# Reading a minibinder interface with RNA 2',3'-cyclic phosphodiesterase

The target is RNA 2',3'-cyclic phosphodiesterase from Povalibacter: MSESIEAGPAQHRLFFALWPDDALRQQIERNTCQAIKEAGGRRIPAGNFHVTLVFIGEVPEQQVAGVIAAACEVRAQPFALTLDMLESWTGADVLVYSGEQAPPALGALVDRLRISLLRHQFKLQRQTFKPHITLVRRLPRRLPKRPLAALQWPVSDFALVESRGGPDGSIYTVIGRWPLA

The starting design is a helical minibinder of 67 residues: SEEDDERRIRILFRAARSLAKKKDKKMLKKLYPVFKNLVESAKDPKNPEKYKKDLKEFLKLIAKAEQ

Here is the predicted structure of the unmutated complex.
């Protein structure tokens, strides 16, 4: 067979996430809109709000089935997630809506997703997991950590999401969803 | 959206073609319910039958991988 001189196969930038429904997005926006307005920086559209569980990165198109298989193998219990804090994280320069007390079931879900992906031969970067929704990027100054109105998020599924760059920021496409227990 | 539906269906179908080329029947069968659910939930108000052919083509890939 002749060697290809074309670029490699199509790549898909993938991650697993908790993906809010429309009602939850509206509540996130209501709870955070004043803080976002006061912060400056680049605001994240409400349609893009999510909690990242596992970042996978660039996946060749031929390996996407492996990511889906990894998701299908994961068993985890439903849980409630509470986000109730406004934080700024220096280094990444983001403003986030976060929770101090991650439920153990959420940690287990993240761990099981990572283990399943490793079994399917995906390489994963080290990441410290703290549940959060990014509200603003390119935050111009550090802001004090403080309470916000609490968001109660009943979590009954997780999603596989593709990220692409667009002229007005990231474009996300939900590829699939899997129920918990 | 219709664009999102088309994109996710295309991604999964191309993954299925790659699996069929490798004769990976086990993985094709695992992927099929995800694909079927996606096709059945995708609705184009102007063309409600748009994705049914893709479901038929997926089943052909499974049948081919069994040979």
């Amino acid at each position: 067979m002749s060697e290809s001189i074309e670029a490699g196969p199509a790549q898909h930038r993938l991650f697993f996430a908790l993906w809010p429904d429309d009602a939850l997005r509206q509540q996130i926006e209501r709870n955070t809109c004043q803080a976002i307005k006061e912060a400056g920086g680049r605001r994240i559209p409400a349609g893009n709000f999510h909690v990242t569980l596992v970042f996978i990165g660039e996946v060749p198109e031929q390996q996407v089935a492996g990511v889906i298989a990894a998701a299908c193998e994961v068993r985890a219990q439903p849980f409630a997630l509470t986000l109730d804090m406004l934080e700024s994280w220096t280094g990444a320069d983001v403003l986030v809506y976060s929770g101090e007390q991650a439920p153990p079931a959420l940690g287990a879900l993240v761990d099981r997703l990572r283990i399943s992906l490793l079994r399917h031969q995906f390489k994963l970067q080290r990441q410290t997991f703290k549940p959060h929704i990014t509200l603003v990027r390119r935050l111009p100054r550090r802001l004090p950590k403080r309470p916000l109105a609490a968001l109660q998020w009943p979590v009954s599924d997780f999603a596989l999401v593709e990220s692409r760059g667009g002229p007005d920021g990231s474009i996300y496409t939900v590829i699939g969803r899997w129920p918990l227990a | 959206s219709e664009e999102d539906d088309e994109r996710r269906i295309r991604i999964l179908f191309r993954a299925a073609r790659s699996l069929a080329k490798k004769k990976d029947k086990k993985m094709l069968k695992k992927l099929y319910p995800v694909f079927k659910n996606l096709v059945e939930s995708a609705k184009d108000p102007k063309n409600p039958e748009k994705y049914k052919k893709d479901l038929k083509e997926f089943l052909k890939l499974i049948a081919k991988a069994e040979q």

The site on the target has a helical side, which includes E61, A65, I68 and A69, and a strand side, which includes H12, E162, R164, V174 and I175. The binder's first helix spans both, with arginines meeting polar groups and nonpolar side chains resting between and beside them. Its second helix lies against the helical side.

Every structure and every effect on binding described here comes from a computational prediction, with nothing measured. Each mutant is built from the incumbent, the best design so far, and compared with it.

## R8→D + R14→E + A15→T

Q: Binder R8 hydrogen-bonds to the backbone of target V174 and rests on I175. Binder R14 forms a salt bridge with target E61, and binder A15 touches target A65. Is binding gained or reduced with R8→D + R14→E + A15→T?

A: Reduced, by prediction, so the incumbent stays. The mutant cannot be placed reliably on the target. Aspartate cannot donate a hydrogen bond as arginine does, and glutamate may repel target E61, but the mutations' separate effects are unknown.

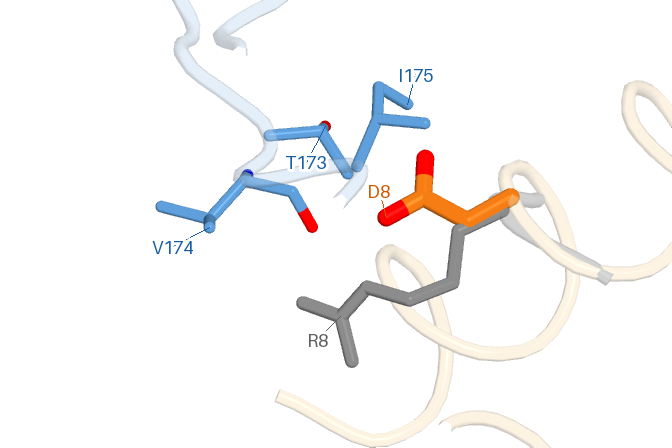
R8→D is overlaid on the incumbent's pose near target T173, V174 and I175, with the old side chain gray, the new one orange and target residues blue. Dashes in these pictures mark polar contacts in a single prediction; the text follows the consensus of the predictions, so the two can differ.

## R7→K + R8→K + L19→E

Q: Binder R7 pairs with target E162 and lies against target R164 despite their shared charge. Binder R8 meets target V174 and I175, and binder L19 covers target A65. Can you predict the outcome of R7→K + R8→K + L19→E on complex formation?

A: Complex formation is predicted to be disfavoured, and the mutant is dropped without a dependable picture of its contacts. Lysine keeps the charge but lacks arginine's broad hydrogen-bonding group, while glutamate puts a charge at a nonpolar contact. Either could explain the loss.

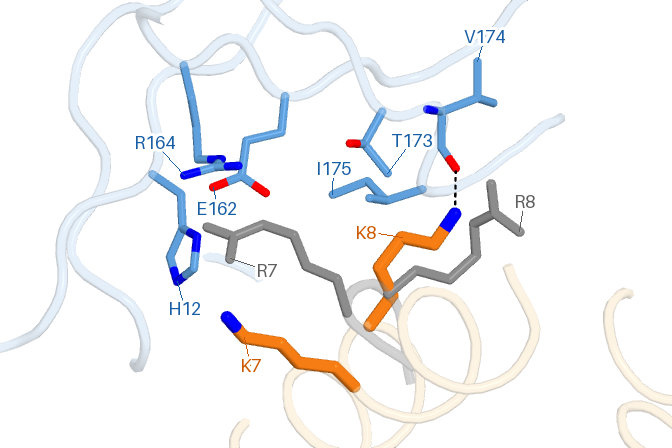
R7→K + R8→K is shown with target H12, E162, R164, T173, V174 and I175.

## D4→S + R7→E + R14→H

Q: Binder D4 only grazes target T173, while binder R7 and R14 form salt bridges with target E162 and E61, respectively. What's the likely effect of D4→S + R7→E + R14→H?

A: A loss in binding is expected, and the incumbent holds. The bound arrangement is uncertain. Removing the arginines that face target glutamates is a plausible cause, though the serine may also contribute.

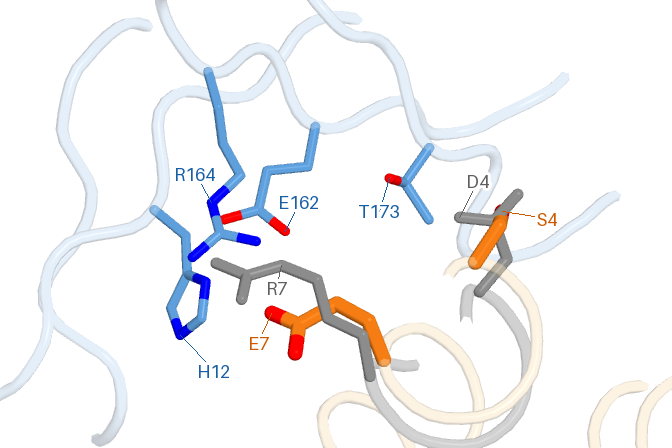
D4→S + R7→E is shown with target H12, E162, R164 and T173.

## Y51→F

Q: Binder Y51, in the third helix, makes no lasting contact with the target. How would you describe the impact of Y51→F on binding?

A: Negative, according to the prediction, so tyrosine stays. Only a hydroxyl group is removed, yet no trustworthy bound structure emerges. The contacts do not explain this result.

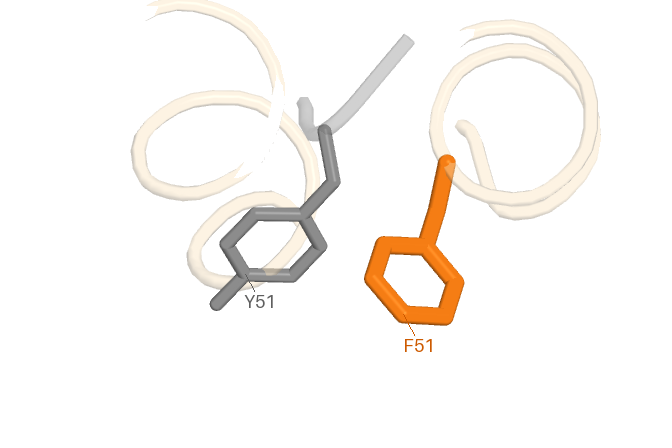
Y51→F is overlaid on the incumbent's pose, with no target residue near enough to draw.

## R7→F + R14→A + M27→F

Q: Binder R7 and R14 pair with target E162 and E61, and binder M27, in the second helix, rests on target A69. With R7→F + R14→A + M27→F, does the binder become less sticky toward the target?

A: Yes, it is predicted to be less sticky, and the mutant is set aside with its placement unresolved. Neither phenylalanine nor alanine can form the original salt bridges, which may account for the loss. The rigid ring at position 27 could also fit poorly.

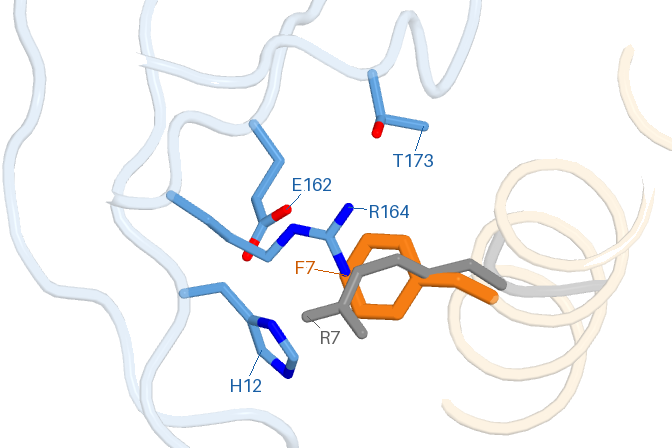
R7→F is shown with target H12, E162, R164 and T173.

## I11→V

Q: Binder I11, in the first helix, nestles against target H12 and I175. Is binding gained or reduced with I11→V?

A: Predicted binding is reduced, so isoleucine is kept. Valine's contacts cannot be read with confidence. It is also branched and nonpolar but has one carbon fewer, which suggests that reach matters here.

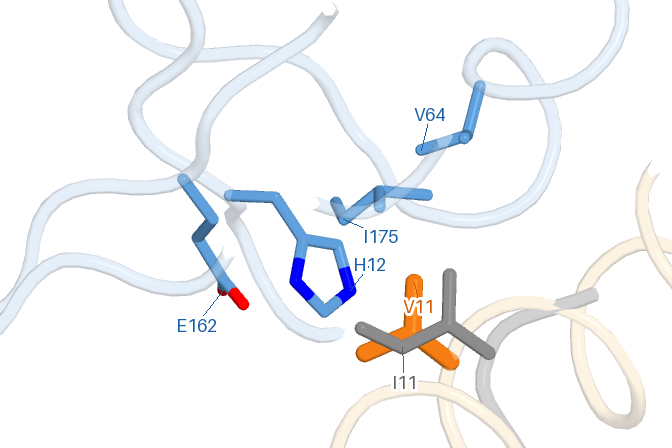
I11→V is shown with target H12, V64, E162 and I175.

## D4→Q

Q: Binder D4 sits near the start of the first helix, just brushing target T173. What outcome do you predict for D4→Q on complex formation?

A: Complex formation is predicted to be favoured, and this mutant becomes the incumbent. Binder Q4 hydrogen-bonds to the backbone of target Y172. The longer, neutral side chain probably reaches a strand that aspartate could hardly engage.

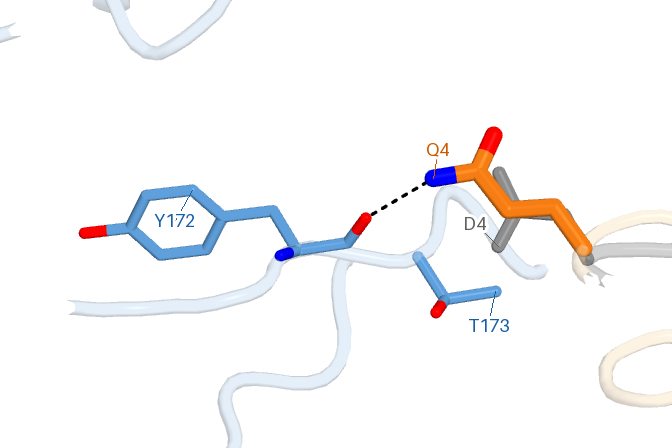
D4→Q is shown with target Y172 and T173.

## R7→G

Q: Binder R7 still forms its salt bridge with target E162 and leans on R164. What's the likely effect of R7→G?

A: A large loss in binding is predicted, and arginine stays. No clear binding mode is found. Glycine has no side chain to supply the salt bridge or the packing, and its flexibility may also weaken the helix.

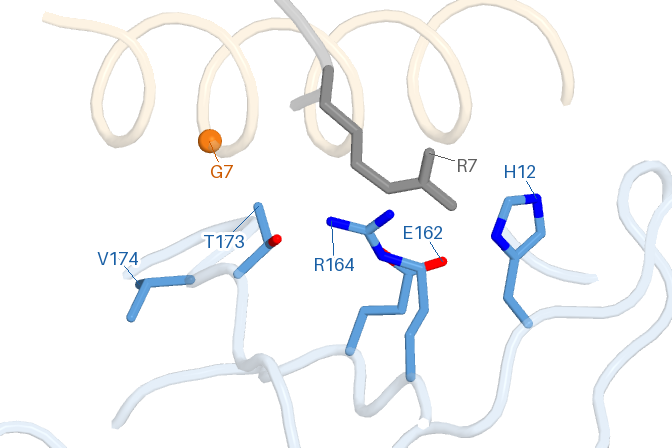
R7→G is overlaid on the incumbent's pose near target H12, E162, R164, T173 and V174.

## L31→V

Q: Binder L31, in the second helix, sits against target I68. How would you describe the impact of L31→V on binding?

A: Positive, as modelled, so L31→V joins D4→Q in the incumbent. Valine still touches target I68, while binder Q4 gains a hydrogen bond and packing with target T173. The smaller side chain may let the binder settle differently, with the benefit appearing on another helix.

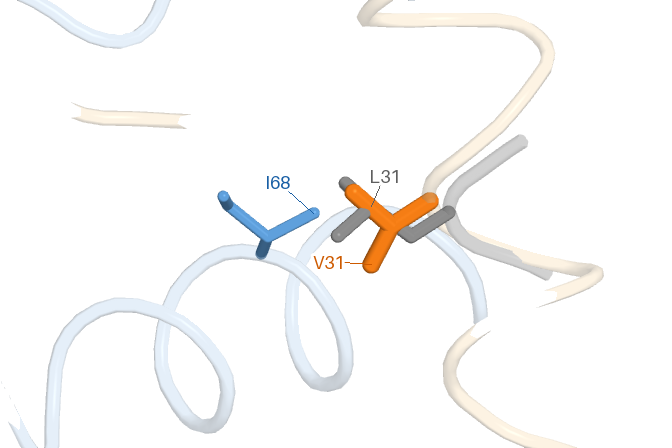
L31→V is shown with target I68.

## S41→E

Q: Binder S41, late in the second helix, has no consistent partner on the target. With S41→E, does the binder become less sticky?

A: No, it is predicted to become much stickier, and S41→E is carried forward. Binder E41 forms a salt bridge with target R177, the likely source of the gain. Like charges also draw near each other, binder R8 to target R177 and binder K30 to target R75, apparently without cancelling the benefit.

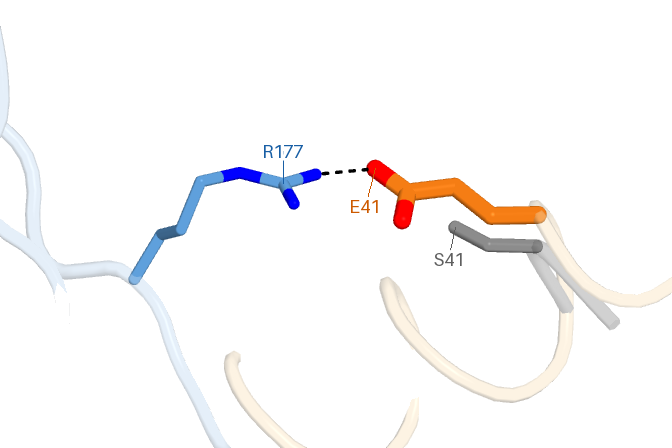
S41→E is shown with target R177.

## A15→V + A16→G + M27→R

Q: In the incumbent, binder A15 touches target V64 and A65, binder A16 makes no regular contact, and binder M27 lies across target A69, C72 and E73. Is binding gained or reduced with A15→V + A16→G + M27→R?

A: Gained, by prediction, and all three mutations enter the incumbent. Binder V15 keeps alanine's partners, G16 still has no regular contact, and R27 rests on target A65.

Elsewhere, binder R8 gains packing with target T173 and I175 and leaves the vicinity of R177, while binder K30 meets target A69. Binder Q4 loses its bond to target Y172, and binder I11 loses touch with target I175. Fuller packing at position 15 or less repulsion at position 8 could help, but no single mutation can be credited.

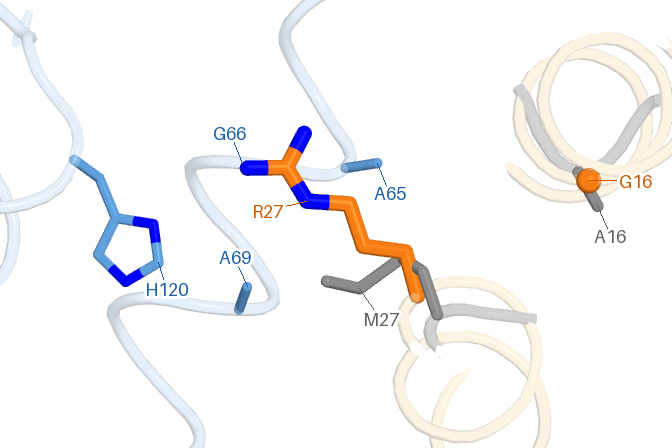
M27→R + A16→G is shown with the earlier binder overlaid on the new pose, near target A65, G66, A69 and H120.

## R7→H

Q: Binder R7 continues to pair with target E162 while lying beside the positive R164. Can you predict the outcome of R7→H on complex formation?

A: It is predicted to leave complex formation about the same, so the incumbent keeps arginine. Histidine hydrogen-bonds to target E162 and presses against both E162 and R164. Binder E3 gains a salt bridge with target R164, binder Q4 shifts its hydrogen bond from target T173 to the Y172 backbone, and binder L12 gains contact with target I175 as R8 loses it.

Set beside the glycine result, this suggests that a polar bond plus packing can stand in for the salt bridge, perhaps helped by those neighbouring adjustments.

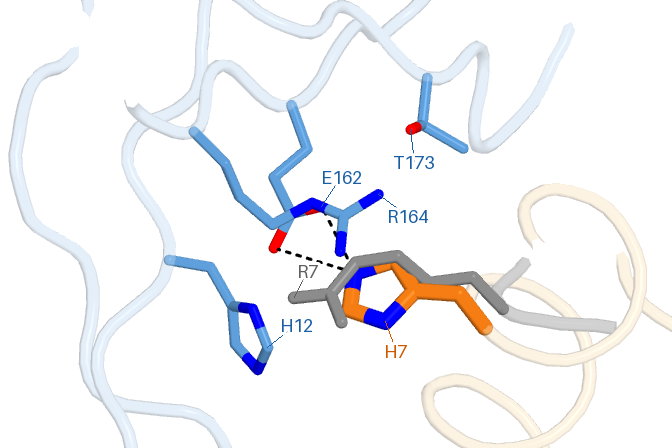
R7→H is shown with target H12, E162, R164 and T173.

## K30→L + V34→A + L38→E

Q: Along the second helix, binder K30 touches target A69 and C72 and forms a salt bridge with E73. Binder V34 meets target W178, and binder L38 meets target I175. What's the likely effect of K30→L + V34→A + L38→E?

A: A loss in binding is expected, and the incumbent stands. Binder L30 keeps the packing but loses the salt bridge, A34 has no stable contact, and E38 only skims target I175 and G176. Lost charge pairing and thinner nonpolar packing may both contribute.

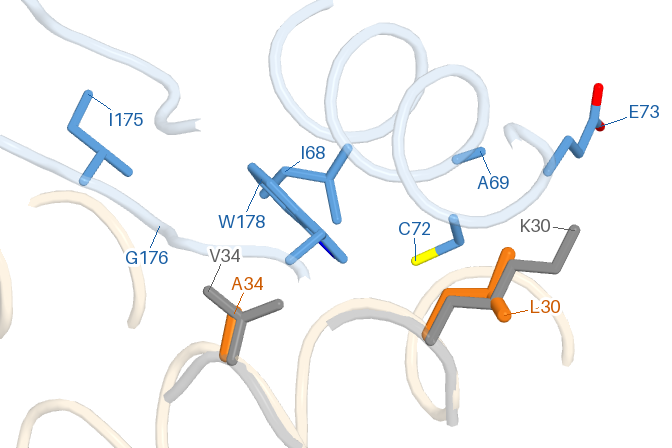
K30→L + V34→A is shown with target I68, A69, C72, E73, I175, G176 and W178.

## R8→E

Q: Binder R8 lies along target T173 and I175 and hydrogen-bonds to the V174 backbone. How would you describe the impact of R8→E on binding?

A: Strongly negative, as computed, so arginine remains. The mutant has no reliable docked position. Glutamate probably cannot replace the backbone hydrogen bond. The mutants carrying aspartate or lysine here also fared worse, consistent with a preference for arginine, although both included other mutations.

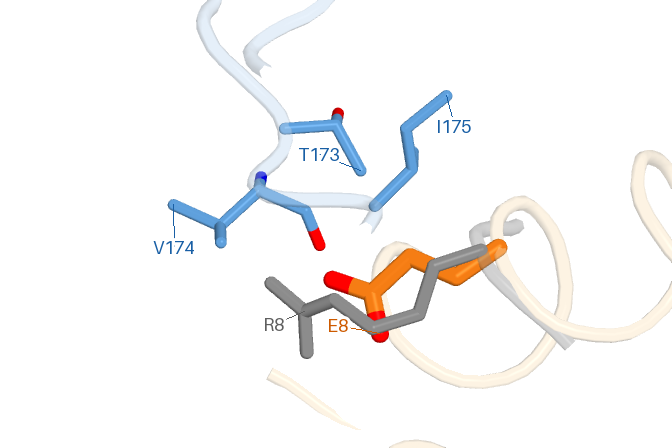
R8→E is shown with target T173, V174 and I175.

## K56→A

Q: Binder K56, in the third helix, has no persistent contact with the target. With K56→A, does the binder become less sticky?

A: No, it is predicted to be about equally sticky, and the incumbent is retained. Alanine has no persistent contact either, so this side chain probably matters little to the interface.

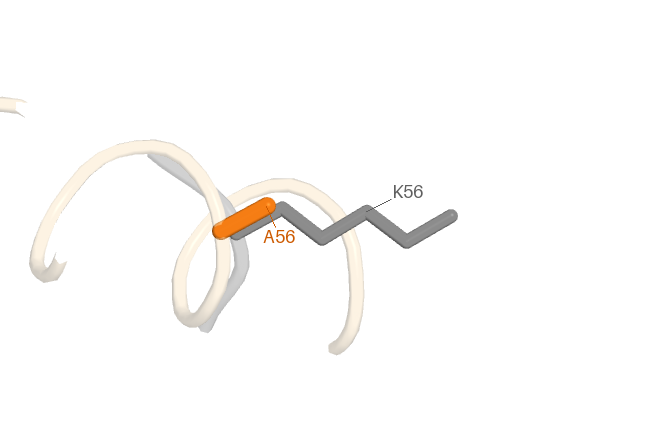
K56→A is shown with no target residue near enough to draw.

## The resulting design

The best design overall carries D4→Q + A15→V + A16→G + M27→R + L31→V + S41→E. It is predicted to bind far better than the starting design, and its interface is modelled with confidence.

Its sequence is: SEEQDERRIRILFRVGRSLAKKKDKKRLKKVYPVFKNLVEEAKDPKNPEKYKKDLKEFLKLIAKAEQ

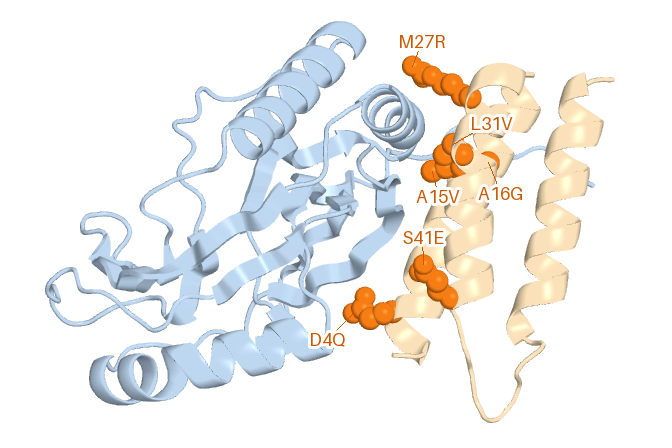
The whole final complex is shown with the target pale blue, the binder pale orange and the side chains that differ from the start as orange spheres.

## What this target wants from a binder

On the strand side, the predictions favour glutamine at binder position 4 to hydrogen-bond with target T173, arginine at 8 to reach the target V174 backbone, and isoleucine at 11 against target H12. Position 7 does best with arginine or histidine, which bond to target E162 and lie against R164. Glutamate at 41 brings a large predicted gain, although its salt bridge with target R177 is not among the final design's steady contacts.

On the helical side, they favour valine over leucine at binder position 31, against target I68. Support for other contacts comes only from combined mutations: binder R14 and K30 pair with target E61 and E73, and binder V15, L19 and R27 gather around target A65. The same caution applies to the nonpolar binder residues V34 and L38, which reach target W178 and I175 on the strand.

The predictions argue against glycine at position 7, an acid at 8, a shorter side chain at 11 and, less certainly, removing the positive charges that face target E61 and E73. They also favour keeping binder Y51, a reminder that a residue can matter without any lasting contact with the target.